# Side-chain changes in a minibinder against a DUF4810 protein

The target is a DUF4810 domain-containing protein from Caulobacteraceae, and the sequence shown may be one domain of it.

Target sequence: MIRKIASWGLVASAVLSLGACATPARFEWGGYEGALYTYVKKPDRRPGYRQTLETAIAKGRQTDRVAPGLLAELGYLYLEDGDTARAVPLFEEEMRRFPEAKPFMTNVIERAKAMTQTAEVKS

The binder is a helical miniprotein of 91 residues.

Starting sequence: MSISPEEIVEAIKNKDAEKLKEIVKEFEPDAKELIEEYAEAFSEINEDDSEKFYEILLELISDAKKSGDPKKAFLAGLLGIYRRLVELKRQ

Folding the sequences together gives this model.
Amino acid sequence: MIRKIASWGLVASAVLSLGACATPARFEWGGYEGALYTYVKKPDRRPGYRQTLETAIAKGRQTDRVAPGLLAELGYLYLEDGDTARAVPLFEEEMRRFPEAKPFMTNVIERAKAMTQTAEVKS
Amino acid sequence: MSISPEEIVEAIKNKDAEKLKEIVKEFEPDAKELIEEYAEAFSEINEDDSEKFYEILLELISDAKKSGDPKKAFLAGLLGIYRRLVELKRQ
Repeated sequence: MIRKIASWGLVASAVLSLGACATPARFEWGGYEGALYTYVKKPDRRPGYRQTLETAIAKGRQTDRVAPGLLAELGYLYLEDGDTARAVPLFEEEMRRFPEAKPFMTNVIERAKAMTQTAEVKS
Repeated sequence: MSISPEEIVEAIKNKDAEKLKEIVKEFEPDAKELIEEYAEAFSEINEDDSEKFYEILLELISDAKKSGDPKKAFLAGLLGIYRRLVELKRQ
């Protein structure tokens, strides 16, 4: 009686483990698709778009499932705001997680840093 | 093996699908067939047609989520990065 209950508990545990291995979502997209669509159609929704990116990235960092492009998109929002100090680390994380983006992100980082350094020299 | 954003912009501006395929195959060998599948859509993008660009990007994201295919997710990420480089160049 007791041994059958223990065996049933072991089976349940094994099933949960197999489920976790078999089908974890590869990437945490959050609401990115919908937020992007809304932002393109209604530019005044920019704060909601940024928050969607931040939420999806935070969840993805916790599970090592950050979706490709989200860090770069958030970095571009900061760069558009003139906040290179916040943008550059996001671009660096994008290319660290996704080496296929490295040639693009390297150029973006170089341009962002040059804009800041040129402004400092001129002042 | 460095790939210039200017080369990609030039290929899209000239609607050169074969050049674009050549450039993007360096990103991910496993993504080659996927990129070739979407190469026609890439060649139709121009600097002034942001709506078409986002339609393609949204389709790629939807397809990547539905299929669970990481290659489609990587392509969607690369397309998003390229779109922002074009917008940055306009400013």

The site on the target combines helices and loops. Its loops present Phe27, Trp29, Pro68 and Phe98, while its helices offer hydrophobic residues such as Leu36, Val40 and Phe104 among charged ones such as Glu33, Lys41, Glu73 and Glu100.

All structures and outcomes here are computed predictions rather than measurements. Each mutant makes one change to the binder and is compared with the incumbent, the best design so far.

## Tyrosine 54 to tryptophan

Binder Tyr54, in helix 4, rests against target Leu36 and Val40. Swap in tryptophan and the design is predicted to bind more weakly, so the start remains the incumbent. No reliable arrangement of the complex emerges, leaving crowding by the larger ring only a possible explanation.

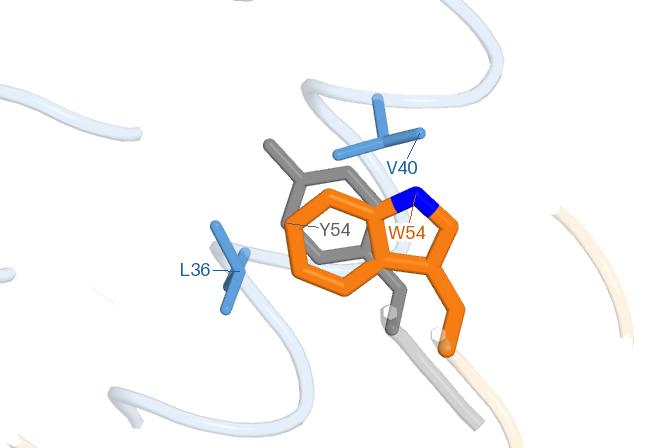
Tyrosine 54 (gray) to tryptophan (orange), with target Leu36 and Val40 in blue. Each close-up shows one of several predicted models, with close polar atoms joined by dashes; a bond that most other predictions lack is treated as absent in the text.

## Phenylalanine 74 to arginine

Binder Phe74, in helix 5, touches target Phe27, Pro68, Phe98 and Glu100. Owing to the change to arginine, the modelled complex strengthens greatly, and this mutant becomes the incumbent.

Arg74 gives up target Phe27 and Pro68 but still lies against Phe98 and Glu100, and adds a salt bridge to the latter. Elsewhere, binder Ile8 gains target Pro103 and binder Ile81 gains target Glu94. Arginine probably suits this spot because its long stem can pack while its positive tip pairs with the acid.

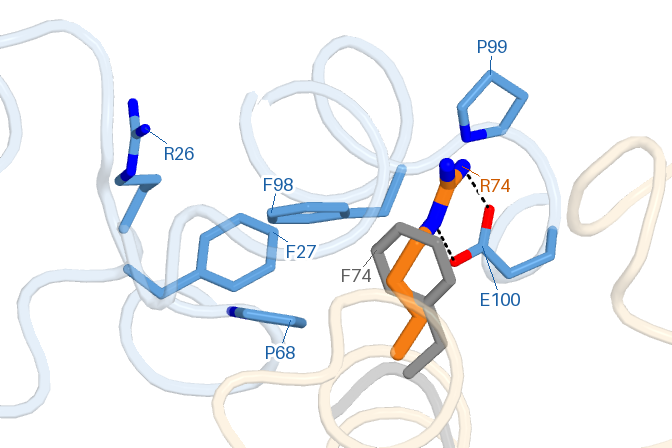
Phenylalanine 74 to arginine, with target Phe27, Pro68, Phe98 and Glu100.

## Glycine 80 to lysine

Binder Gly80, in helix 5, only grazes target Glu73. With lysine here, predicted binding is about the same as the incumbent's, and glycine stays.

Lys80 lies against target Glu73 and forms a salt bridge, while binder Tyr54 loses target Leu36 and a like-charge approach between binder Glu87 and target Glu80 disappears. The bridge may add little because binder Arg83 and Arg84 already pair with the same acid.

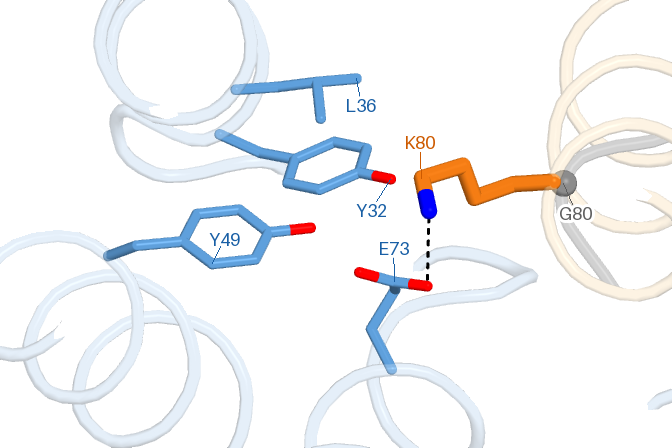
Glycine 80 to lysine, with target Tyr32, Leu36, Tyr49 and Glu73.

## Arginine 83 to leucine

Binder Arg83, in helix 5, forms a salt bridge with target Glu73. Put leucine in its place and the expected result is a weaker binder. Leu83 makes no lasting contact with the target, and binder Leu58 loses target Leu36. The missing charge pair is the likely cost, and arginine is kept.

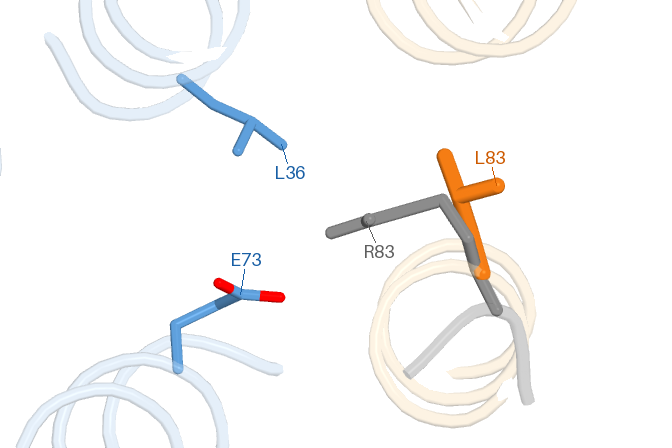
Arginine 83 to leucine, with target Leu36 and Glu73.

## Glycine 77 to phenylalanine

Binder Gly77, in helix 5, lightly brushes the target loop at Pro68 and Gly69. With the change to phenylalanine, the computed complex weakens sharply, and the incumbent stands. The mutant cannot be placed on the target with confidence. Glycine plausibly lets the helix approach the loop closely, leaving no room for a ring.

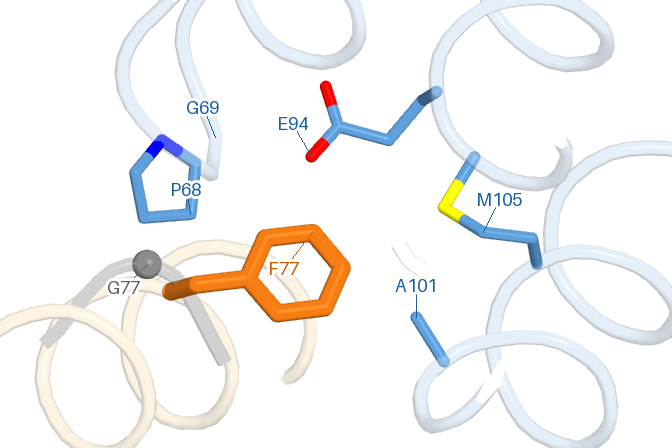
Glycine 77 to phenylalanine, with target Pro68, Gly69, Glu94, Ala101 and Met105.

## Glutamate 51 to aspartate

Binder Glu51, in helix 4, pairs with target Lys41 in the starting design but has no consistent partner in the incumbent. For the aspartate mutant, predicted binding is essentially unchanged, and glutamate stays. The shorter acid also lacks a regular contact, suggesting that little rests on this position.

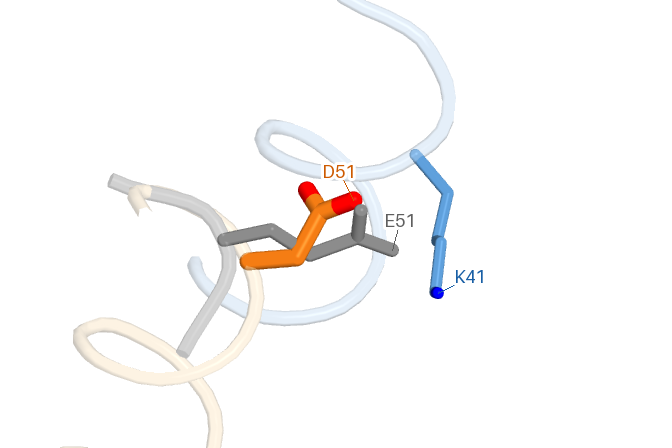
Glutamate 51 to aspartate, with target Lys41.

## Leucine 78 to methionine

Binder Leu78, in helix 5, sits against target Ala101 and Phe104. Swap in methionine and the binder ends up weaker in the prediction, so leucine remains. Met78 keeps target Phe104 but trades Ala101 for Glu100. Branched leucine may fill this hydrophobic spot more snugly than a flexible, unbranched chain.

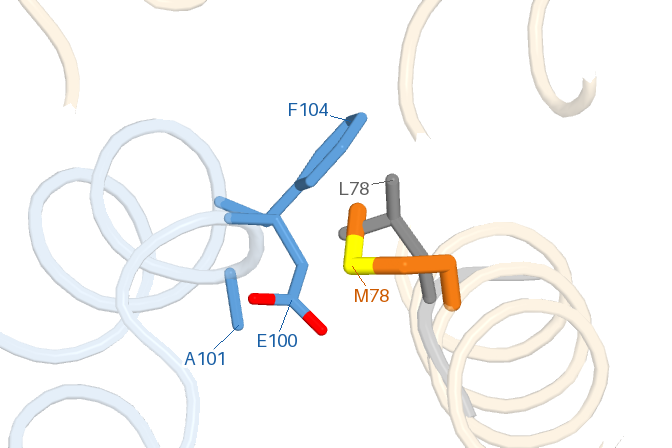
Leucine 78 to methionine, with target Glu100, Ala101 and Phe104.

## Arginine 74 to asparagine

Binder Arg74 lies along target Phe98 and Glu100, with a salt bridge to the glutamate. Owing to the change to asparagine, the modelled complex weakens greatly, and arginine stays.

Asn74 only skims target Phe27, Pro68, Phe98 and Glu100. The binder shifts, and its Ile8 leaves target Pro103. A short, neutral amide apparently supplies neither the packing nor the charge pairing.

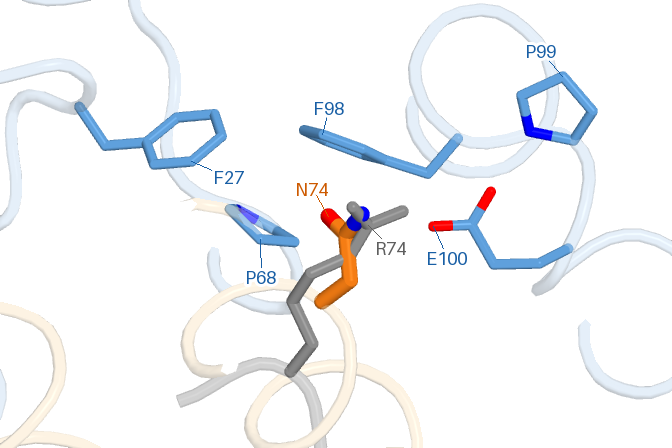
Arginine 74 to asparagine, with target Phe27, Pro68, Phe98 and Glu100.

## Leucine 85 to lysine

Binder Leu85, in helix 5, makes glancing contact with target Tyr76, Phe104, Asn107, Val108 and Arg111. With lysine, predicted binding deteriorates relative to the incumbent, and the change is dropped.

Lys85 leans on target Phe104 and hydrogen bonds to Asn107. However, binder Pro5, Ile8 and Leu88 lose target Asn107, Pro103 and Leu79, respectively. The new bond probably cannot repay those losses and the cost of placing a charge in largely hydrophobic surroundings.

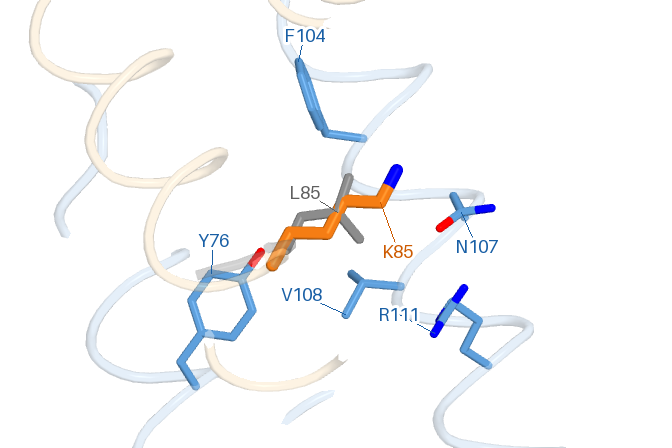
Leucine 85 to lysine, with target Tyr76, Phe104, Asn107, Val108 and Arg111.

## Alanine 73 to leucine

Binder Ala73, in helix 5, contacts target Phe27, Trp29 and Pro68. Substitute leucine and the design is predicted to be a far weaker binder, so alanine stays. There is no trustworthy bound structure to inspect, but a space that accepts a methyl group may be too small for leucine.

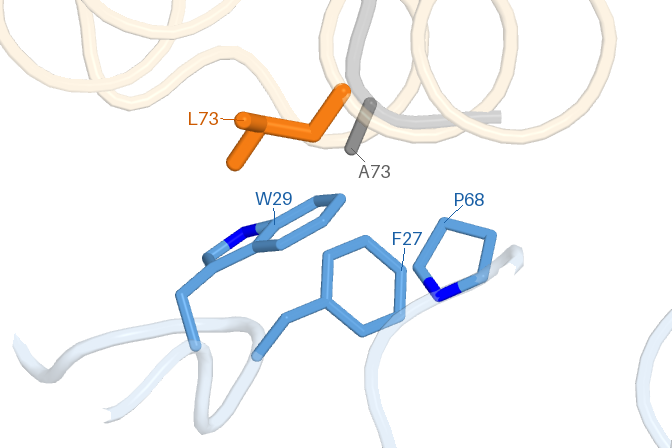
Alanine 73 to leucine, with target Phe27, Trp29 and Pro68.

## Arginine 74 to valine

Binder Arg74 touches target Phe98 and both packs and pairs with target Glu100. On the change to valine, the computed complex weakens, and the incumbent holds.

Val74 packs only against target Glu100, while binder Leu85 settles onto target Phe104. Like phenylalanine and asparagine, valine cannot form the salt bridge, which supports the inference that charge matters here.

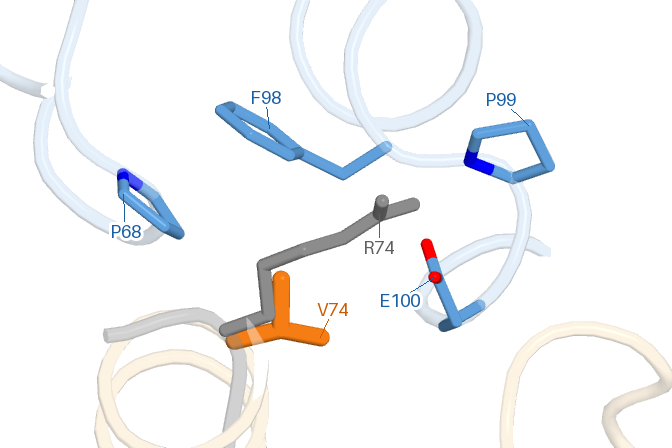
Arginine 74 to valine, with target Pro68, Phe98, Pro99 and Glu100.

## Glutamate 28 to leucine

Binder Glu28 sits in a loop and has no persistent contact with the target. With leucine here, predicted binding improves, and this mutant becomes the incumbent, carrying Arg74 with it.

Leu28 rests against target Glu100. Meanwhile, binder Pro5 loses target Phe104 and Asn107, and binder Arg84 loses its salt bridge to target Glu80. The benefit may come from adding packing while removing a negative charge near a target acid.

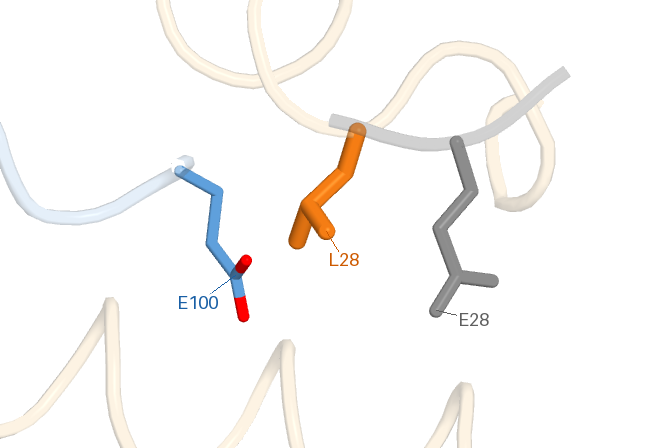
Glutamate 28 to leucine, with target Glu100 and the previous binder superimposed on the new pose.

## Tyrosine 82 to isoleucine

Binder Tyr82, in helix 5, lies against target Phe104. Swap in isoleucine and the design ends up a stronger predicted binder. Ile82 joins Leu28 and Arg74 in the incumbent.

Ile82 touches the same target ring, while binder Ile81 loses contact with it, so the contacts alone do not explain the gain. A compact aliphatic side chain may simply fit more comfortably.

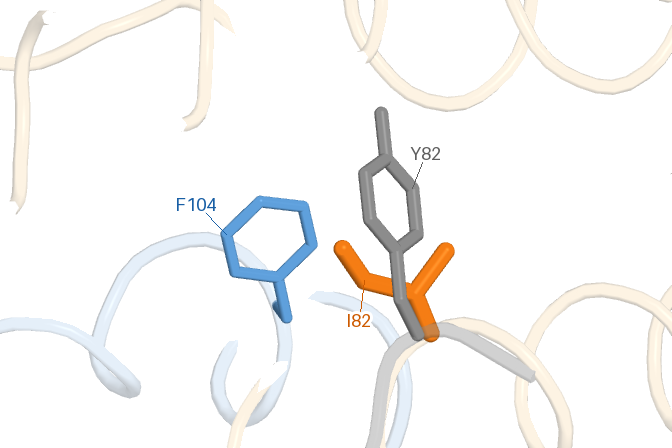
Tyrosine 82 to isoleucine, with target Phe104.

## Arginine 84 to glutamate

Binder Arg84, in helix 5, contacts target Glu73 and Tyr76 and forms a salt bridge with Glu73. Owing to the change to glutamate, the modelled complex weakens severely, and arginine is retained.

Glu84 touches the same residues but brings a negative charge close to target Glu73 and Glu80. Other contacts rearrange: binder Ile81 gains a backbone hydrogen bond to target Tyr76, for example, while binder Arg74 stops packing against target Glu100. Turning attraction into repulsion is the likeliest cause.

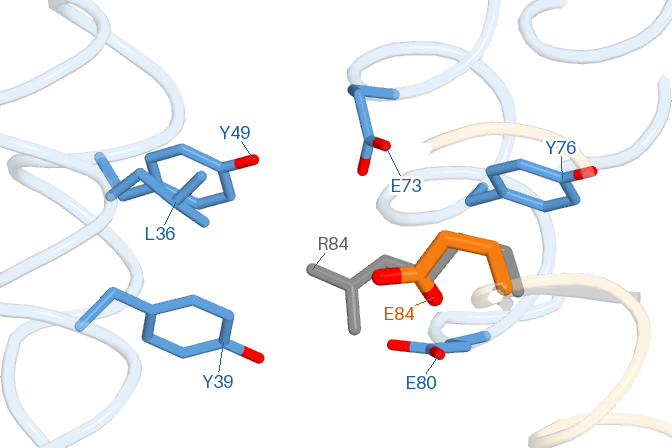
Arginine 84 to glutamate, with target Glu73, Tyr76 and Glu80.

## Alanine 73 to leucine, alongside Leu28 and Ile82

In the present incumbent, binder Ala73 still meets target Phe27, Trp29 and Pro68. With leucine in this background, predicted binding deteriorates steeply, and alanine again stays.

Leu73 touches both target aromatic rings but loses Pro68. Some contacts form elsewhere, yet binder Ile8, Arg74 and Leu78 lose their packing against target Pro103, Glu100 and Ala101, respectively. The extra bulk seems to keep the binder from seating as before.

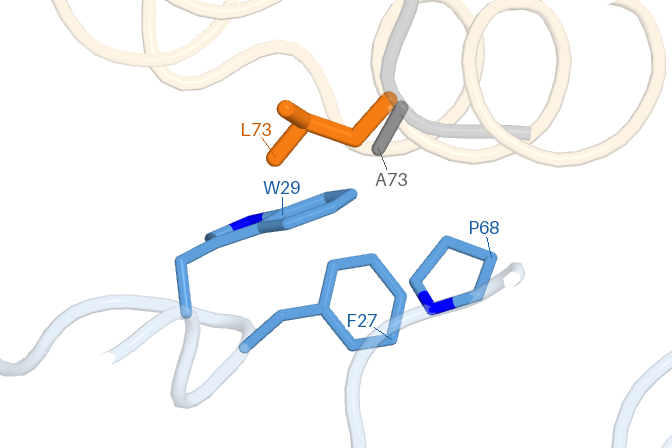
Alanine 73 to leucine, shown beside target Phe27, Trp29 and Pro68.

## Tyrosine 54 to methionine

Binder Tyr54 still rests on target Leu36 and Val40. Put in methionine and the binder is expected to be far weaker, so tyrosine remains.

Met54 keeps both partners and adds target Tyr37. Binder Pro5 and Glu6 gain contacts with target Asn107, while binder Ile8 and Leu78 lose target Pro103 and Ala101, respectively. These exchanges do not readily explain so large a drop. Since tryptophan also fares worse, the patch may prefer tyrosine's particular size and shape.

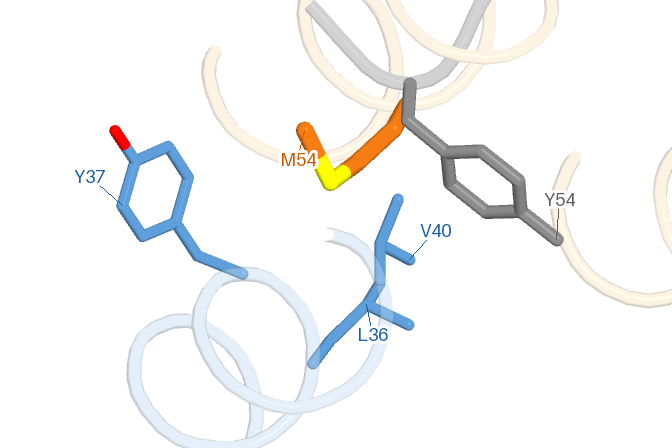
Tyrosine 54 to methionine, with target Leu36, Tyr37 and Val40.

## The resulting design and the target's preferences

The best design overall combines phenylalanine 74 to arginine, glutamate 28 to leucine and tyrosine 82 to isoleucine. Its predicted binding is far better than the start's, and its interface is modelled with confidence.

Final sequence: MSISPEEIVEAIKNKDAEKLKEIVKEFLPDAKELIEEYAEAFSEINEDDSEKFYEILLELISDAKKSGDPKKARLAGLLGIIRRLVELKRQ

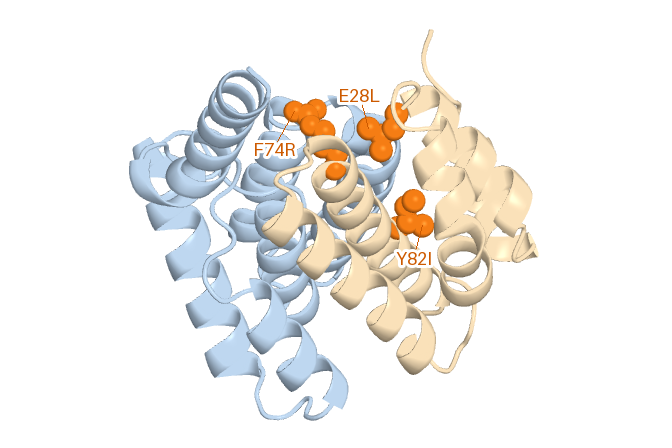
The whole final complex, with the target pale blue, the binder pale orange and the side chains that differ from the start as orange spheres.

Binder helix 5 carries much of the interface, and the predictions favor arginines where it meets the target's acids: position 74 for target Glu100, and positions 83 and 84 for target Glu73. A further positive charge at binder position 80 brings no clear benefit.

They also favor well-fitted nonpolar packing. Binder Leu78, Ile82 and Leu85 gather around target Phe104, binder Leu28 lies against target Glu100, and binder Tyr54 covers target Leu36 and Val40. Binder positions 73 and 77, which face the target's loops, do best with small residues.

The changes to avoid in the binder, on these predictions, are bulk at 73 or 77, loss of the positive charge at 74 or 83, an acid at 84, lysine at 85, methionine at 78, and tryptophan or methionine at 54.